# Mutating a nanobody against an alphaproteobacterial helix-turn-helix protein

A glutamate on one of the target's helices stood out at this site: the starting nanobody met it with backbone hydrogen bonds from CDR2 and laid side chains from both CDR1 and CDR2 against it. The target was a DNA-binding helix-turn-helix protein from Alphaproteobacteria, or possibly one domain of it, and the binder was a VHH of 118 residues. All structures and binding effects described here were predicted by computation, and none was measured at the bench.

Target sequence: MNAAQCRMARAALQLGVRELAALASVSPTTITRLERGEPLYDRTVTAIRAALEEAGVIFVDENGEGPGVRLRKG

Starting nanobody: QVQLVESGGGLVQAGGSLRLSCAASGSISSLRVMGWYRQAPGKERELVAAILLRLGGTYYADSVKGRFTISRDNAKNTVYLQMNSLKPEDTAVYYCAARGLGGPYNYWGQGTQVTVSS

Predicted complex (target, then binder):
Amino acid sequence: MNAAQCRMARAALQLGVRELAALASVSPTTITRLERGEPLYDRTVTAIRAALEEAGVIFVDENGEGPGVRLRKG
Amino acid sequence: QVQLVESGGGLVQAGGSLRLSCAASGSISSLRVMGWYRQAPGKERELVAAILLRLGGTYYADSVKGRFTISRDNAKNTVYLQMNSLKPEDTAVYYCAARGLGGPYNYWGQGTQVTVSS
């Protein structure tokens, strides 16, 4: 998960930075740093990704096109 | 289909406490996120608190932090909102909301009135 995918996921879920930070148990600054492309520990990125995935995001790897996200359907 | 039923609303004096309950029924195994919204007269609906049902992460609006606590009982598929130190500004209709798989919140309760008198 990269900076652009995190921004896409938040938009799809209608979550602000503070909301995602709280749900993932990280600081709002941590989300801001991720979305600026700053390096974070792998476990921190994994925690943020896990919260977004539980909330219904599917992360799509680069495959001919750039990386993205989709919303999970039931 | 998922149905959400709120309970626990009522009239309370400022400084008092209430506990709201939201019981989920139907096809509940797909639920991932539950939360509480409120809407005061003449205002837009606002998110008050939310909880990830599997990971347990929680969110609170700044206006309720330290006073409200969201919790869940996975065995009963019920989410609670404990509201302490209530203020007249907390007066609103409180709605339970849930997200299953796919998109924003998919399910809403009918709402329960909370009235805090001074």
């Amino acid at each position: 998960m990269n900076a652009a995918q995190c921004r896409m996921a938040r938009a799809a879920l209608q979550l602000g930075v503070r909301e995602l930070a709280a749900l993932a148990s990280v600081s709002p600054t941590t989300i801001t740093r991720l979305e600026r492309g700053e390096p974070l520990y792998d476990r921190t990125v994994t925690a943020i990704r896990a919260a977004l995935e539980e909330a219904g995001v599917i992360f799509v790897d680069e495959n001919g096109e750039g990386p993205g996200v989709r919303l999970r359907k039931g | 289909q998922v149905q959400l039923v709120e309970s626990g609303g009522g009239l309370v004096q400022a400084g008092g406490s209430l506990r709201l309950s939201c019981a989920a029924s139907g096809s509940i195994s797909s639920l991932r996120v539950m939360g509480w919204y409120r809407q005061a007269p003449g205002k837009e609906r606002e998110l008050v608190a939310a909880i990830l049902l599997r990971l347990g992460g929680t969110y609170y609006a700044d206006s309720v932090k330290g006073r409200f606590t969201i919790s869940r009982d996975n065995a009963k598929n019920t989410v609670y909102l404990q509201m302490n130190s209530l203020k007249p500004e907390d007066t609103a209709v409180y709605y339970c909301a849930a997200r299953g798989l796919g998109g924003p919140y998919n399910y809403w309760g009918q709402g329960t009135q909370v009235t805090v008198s001074s």

Residues are numbered sequentially along each chain, without an antibody numbering scheme. In the starting model, binder L53, R54 and L55 made the hydrogen bonds to that glutamate, target E54. Binder Y59 lay along the target helix bearing E19, A22 and L23, binder D62 formed a salt bridge with target R18, and CDR3 reached the target's C-terminal tail, R72 to G74. Each mutant was built from and compared with the baseline, meaning the best design up to that point.

## L52Y, Y59N, R99W and G102E

The binder with L52Y, Y59N, R99W and G102E was predicted to bind less avidly than the starting design. In CDR2, L52 had nestled against target L23, A51 and E54, and Y59 had covered target E19, A22 and L23. In CDR3, R99 had grazed target L13, and G102 had shared a main-chain hydrogen bond with target R72. The mutant could not be placed reliably on the target, and the loss could not be assigned to any one mutation.

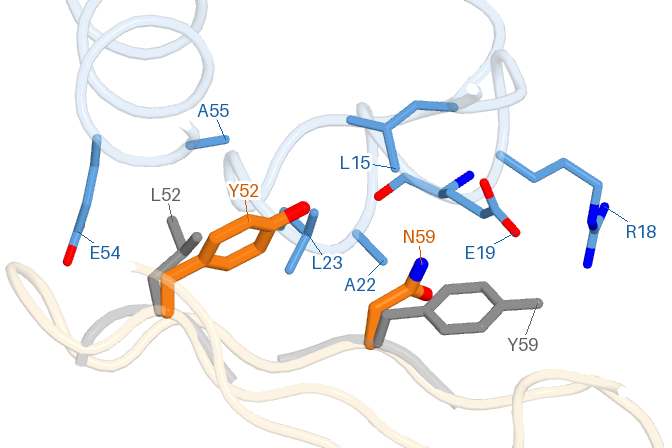
Y59N and L52Y overlaid on the earlier pose, with old side chains in gray, new ones in orange, and target residues including E19, A22, L23 and E54 in blue. Each close-up shows one of several predicted models, with close polar atoms joined by dashes; some don't hold up in repeat predictions, and the text doesn't count them.

## L52Q

In mutant L52Q, predicted target binding was diminished. No dependable pose emerged to show what the glutamine did. The leucine had faced target L23, A51 and E54, a largely nonpolar spot where an amide would probably give up water without finding good hydrogen-bond partners. The starting design remained the baseline.

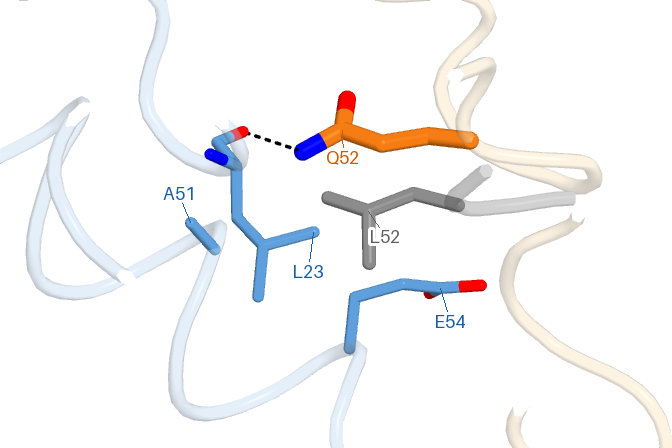
L52Q beside target L23, A51 and E54.

## A50V and R99L

The A50V and R99L variant was expected to bind more tightly than the baseline. In CDR2, A50 had scarcely reached target L23, whereas valine settled against it, plausibly filling a small hydrophobic gap. Binder position 99 traded a glancing contact with target L13 for equally light ones with K73 and G74.

The whole pose shifted as well. Binder S30 took over from L101 in touching target G74, and binder R32 came near the like charge of target R72. Neither mutation could be credited separately, and both were carried forward.

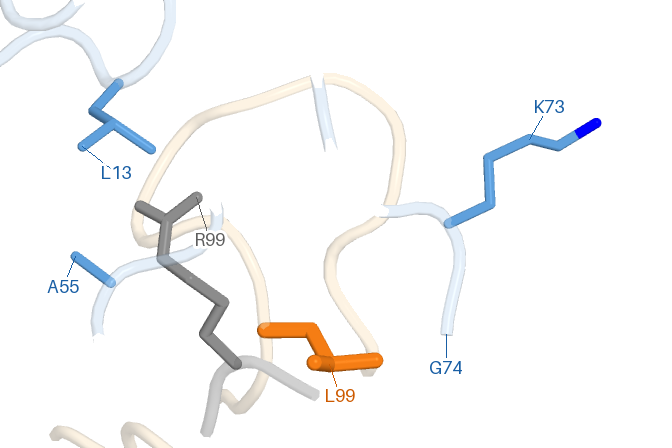
R99L with target L13, A55, K73 and G74.

## R54G

When introduced into this baseline, R54G severely impaired predicted binding. Binder R54 had rested against target E54 while hydrogen bonding to it through the backbone, and the mutant had no trustworthy pose. Glycine can still make such a bond, so lost side-chain contact or a looser CDR2 may have been responsible in this particular background. The mutant was set aside.

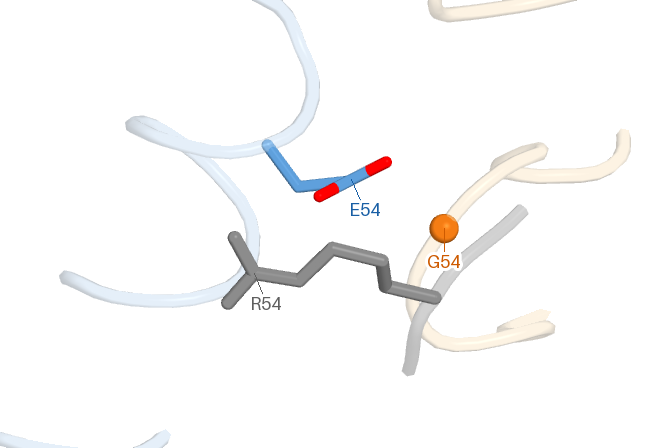
Binder mutation R54G next to target E54.

## L52N

The L52N variant showed greatly reduced binding in the predictions. The leucine's contacts with target L23, A51 and E54 gave way to an uncertain placement. Asparagine resembles leucine in size and branching but is polar, which suggested that shape alone was not enough at this CDR2 position. Leucine was kept.

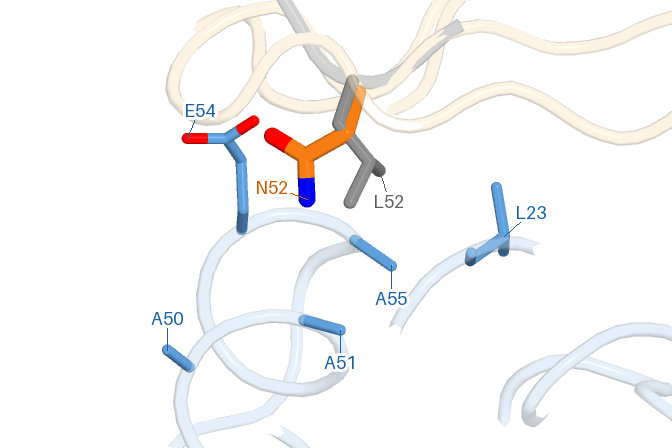
L52N overlaid on the earlier pose, with target L23, A50, A51, E54 and A55.

## L53V

With L53V on the binder, computed affinity decreased relative to the baseline. Valine preserved this CDR2 residue's backbone hydrogen bond to target E54, but binder S30 lost touch with target G74. A β-branched side chain may have nudged the neighboring CDR1, although the contacts at the mutated position did not explain the decline. The mutation was dropped.

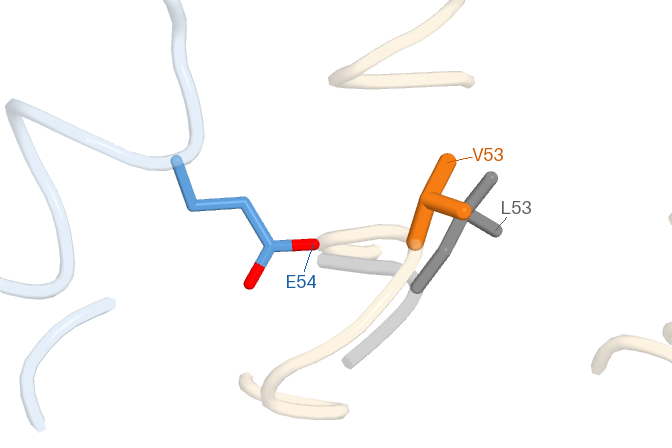
L53V beside target E54.

## L31I, R54G, L99R and P104G

The binder with L31I, R54G, L99R and P104G was predicted to bind more avidly than the baseline. The restored R99 did much more than it had in the starting design. Where leucine had only skimmed the target's tail, arginine hydrogen bonded to the backbone of target L13, lay against L15 and formed a salt bridge with E19. Also in CDR3, P104G exchanged close contact with target L71 for a light touch on Q14. Binder position 31, in CDR1, made no consistent contact before or after.

Binder G54 retained the backbone hydrogen bond to target E54. Binder R32 left the vicinity of target R72 and gained a salt bridge with E54, while binder L52 lost contact with that glutamate. Better pairing of charges may have offset the cost that R54G had shown alone, but the contributions could not be separated. All four mutations entered the baseline.

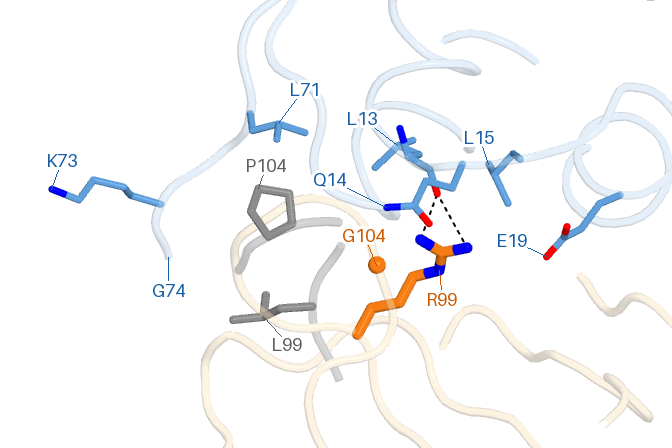
L99R and P104G with target L13, Q14, L15, E19, L71, K73 and G74.

## S30T and R32S

In the mutant carrying S30T and R32S, predicted binding was sharply diminished. Both positions lay in CDR1, where S30 had touched target G74 and R32 had both leaned on target E54 and paired with its charge. No reliable complex was obtained. Serine lacks arginine's reach and charge, making R32S a reasonable suspect, though the added methyl group of T30 could also have mattered. Neither was retained.

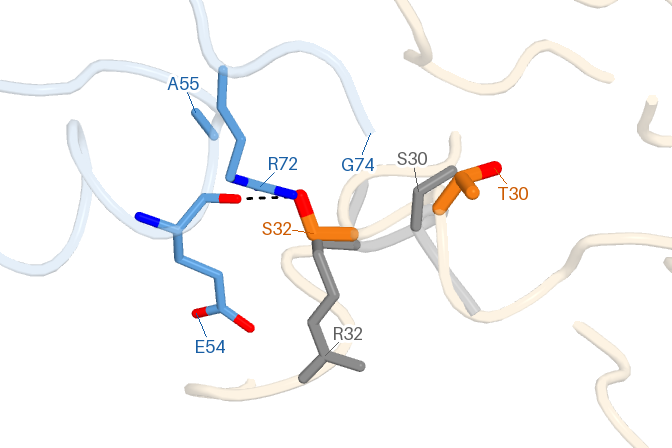
R32S and S30T with target E54, A55, R72 and G74.

## L55F

The L55F variant was expected to bind far less tightly than the baseline. In CDR2, L55 had sat against target A50 and E54 while its backbone hydrogen bonded to the glutamate. The mutant's position on the target was unresolved. Phenylalanine is also hydrophobic, so the likelier problem was a broad, rigid ring where the loop had to approach the helix closely. Leucine stayed.

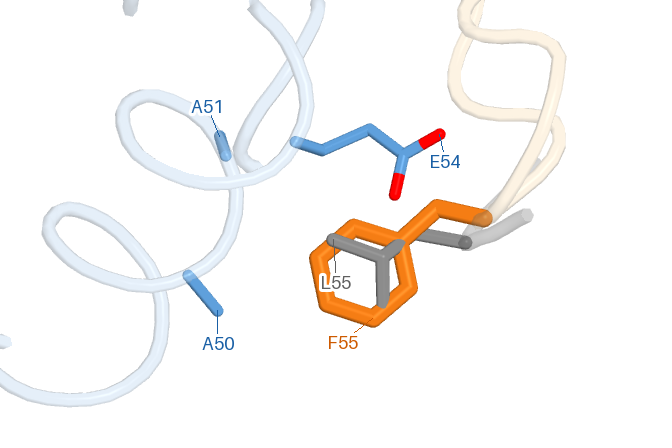
L55F with target A50, A51 and E54.

## L52N, G57R, L101G and G102M

When introduced together, L52N, G57R, L101G and G102M strongly impaired modelled binding. In the baseline, L52 had contacted target L23 and A51, and L101 had contacted target K73. The glycines had been marginal, with G57 brushing target L23 and G102 now only skimming target A12, Q14 and L71. The mutant gave no credible pose and was discarded. L52N had been very damaging alone and might have sufficed here, so little could be learned about the other three.

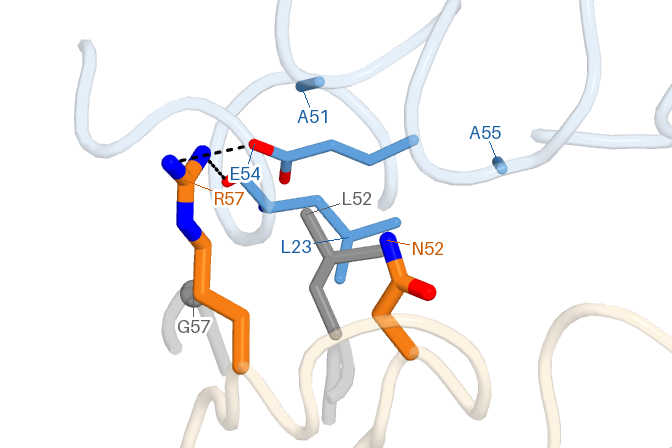
L52N and G57R with target L23, A51, E54 and A55.

## L52M

The L52M variant showed much reduced predicted binding. Methionine might have been expected to maintain the nonpolar contacts with target L23 and A51, yet the mutant could not be positioned with any certainty. Hydrophobicity alone was apparently insufficient, and a longer, more flexible chain may have fitted less well than compact leucine. The baseline was unchanged.

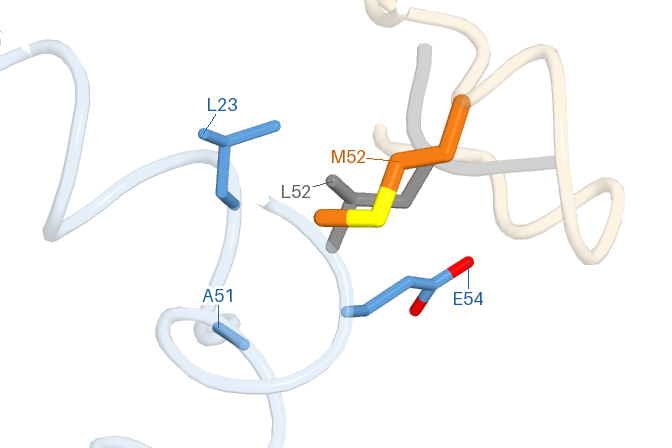
L52M beside target L23, A51 and E54.

## G104Q

With G104Q on the binder, computed affinity increased relative to the baseline. The contacts did not account for this: glutamine only grazed target Q14, as glycine had, and binder R99 lost its salt bridge with target E19. Replacing a glycine may have restricted the motion of CDR3. The mutation was carried forward.

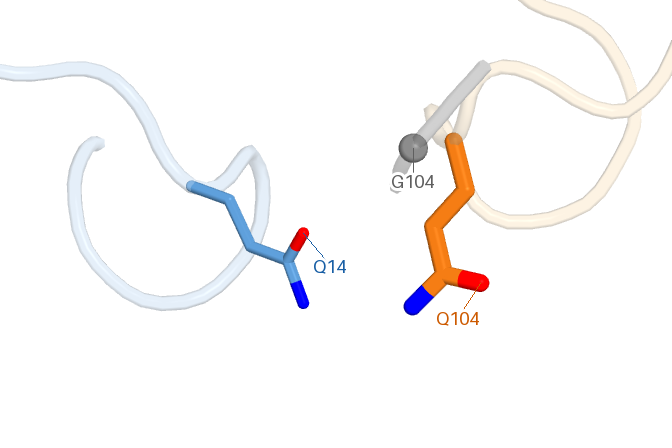
G104Q next to target Q14.

## L101Y

The binder with L101Y was predicted to bind more avidly than the baseline. Both the old and new CDR3 side chains lay against target K73, so no new partner explained the gain. An aromatic face can suit a lysine's long aliphatic chain and positive charge, and it may have made more of the same contact. Y101 joined the baseline.

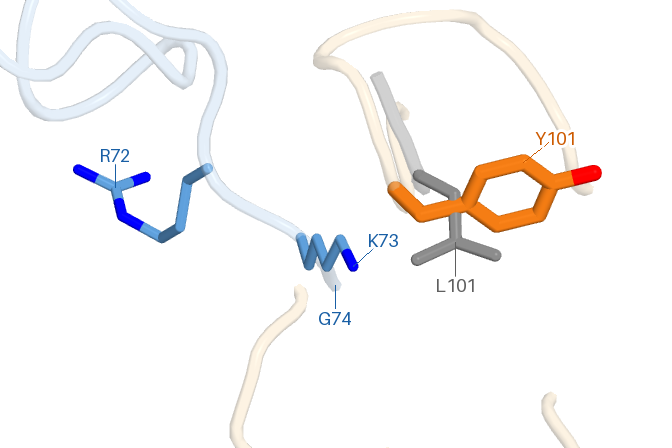
L101Y with target R72, K73 and G74.

## L52V

In mutant L52V, predicted target binding was heavily diminished. Leucine had still spanned target L23 and A51, whereas the valine mutant had no well-defined pose. Valine is nonpolar and branched, but it is shorter and branches nearer the backbone, so it may have been unable to reach both partners. L52 was again retained.

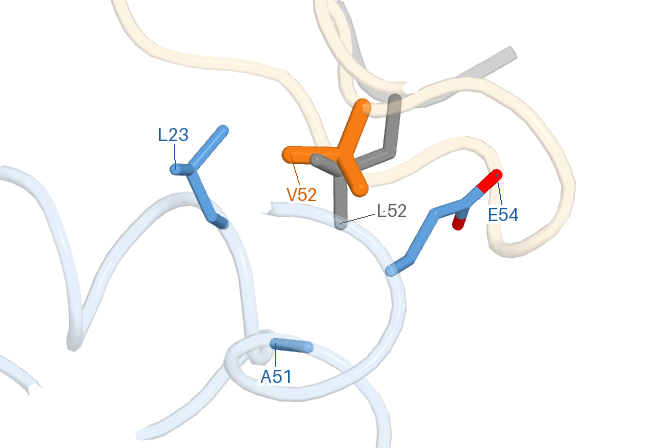
L52V overlaid on the earlier pose, with target L23, A51 and E54.

## V50A and Q104G

The V50A and Q104G variant was expected to bind less tightly than the baseline. Alanine reduced the valine's snug contact with target L23 to a faint one. In the current baseline, Q104 hydrogen bonded to the backbone of target A12, whereas glycine merely brushed target L13 and Q14. The main-chain bond between binder G102 and target R72 also disappeared.

Added contacts from binder L52, R99 and Y101 to target E54, L15 and G74, respectively, evidently did not compensate. The result agreed with the earlier benefit of G104Q, but the share due to V50A remained unknown. Both reversions were rejected.

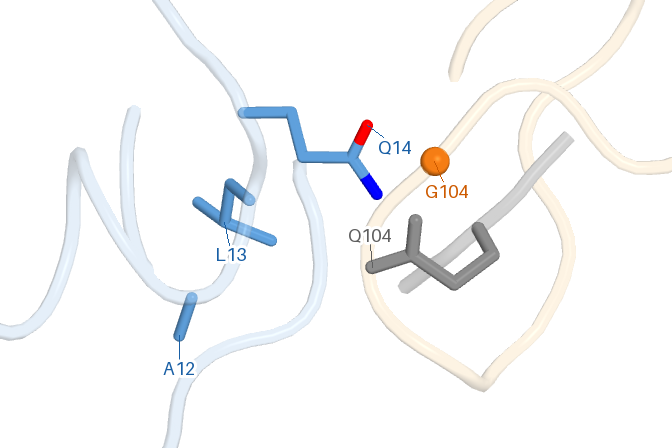
Q104G with target A12, L13 and Q14.

## T58I

When introduced into the baseline, T58I had essentially no effect on predicted binding. Threonine and isoleucine alike made only glancing contact with target A22 and L23. This CDR2 position was probably too peripheral for extra hydrophobicity to help, and threonine was kept.

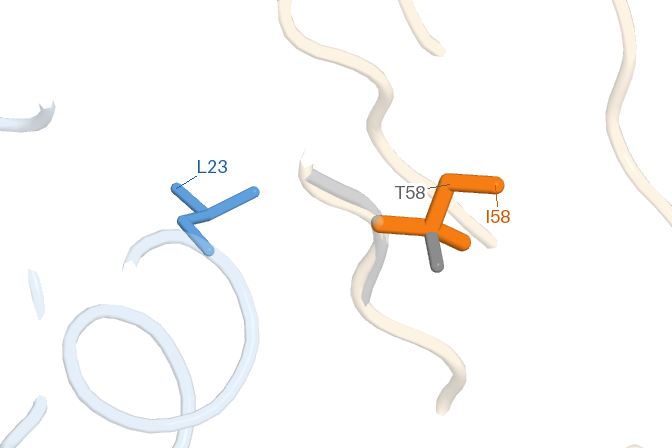
T58I near target L23.

## The best design

The best design was the baseline established by L101Y. It differed from the start by L31I, A50V, R54G, L101Y and P104Q, with position 99 back at arginine. It was predicted to bind far better than the starting nanobody, and its interface was modelled with confidence.

Final nanobody: QVQLVESGGGLVQAGGSLRLSCAASGSISSIRVMGWYRQAPGKERELVAVILLGLGGTYYADSVKGRFTISRDNAKNTVYLQMNSLKPEDTAVYYCAARGYGGQYNYWGQGTQVTVSS

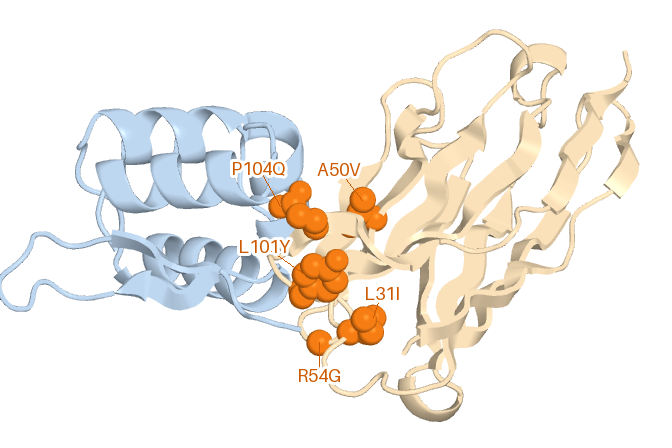
The whole final complex, with the target in pale blue, the binder in pale orange and side chains that differ from the start as orange spheres.

## What this target wanted from a binder

The predictions favored a binder that surrounded target E54, with backbone hydrogen bonds from G54 and L55 and a salt bridge from R32. Beside these, they favored closely fitted aliphatic side chains: binder V50 on target L23, L52 across target L23 and A51, and L55 on target A50. Leucine was preferred at binder position 52 over every replacement tried, whether polar, longer or shorter. Binder V33 on target A55, Y59 along the target helix from R18 to L23, and D62 paired with target R18 extended the interface, although none was tested alone.

In CDR3, the predictions favored tyrosine at 101 against target K73 and glutamine over glycine at 104. The best model also had binder R99, G102 and Q104 hydrogen bonding to the target backbone at L13, R72 and A12, respectively.

The predictions argued against replacing binder L52, putting phenylalanine at 55 or valine at 53, and combining S30T with R32S. Glycine at binder position 54 called for caution, since it was very costly alone and was accepted only alongside mutations in CDR1 and CDR3.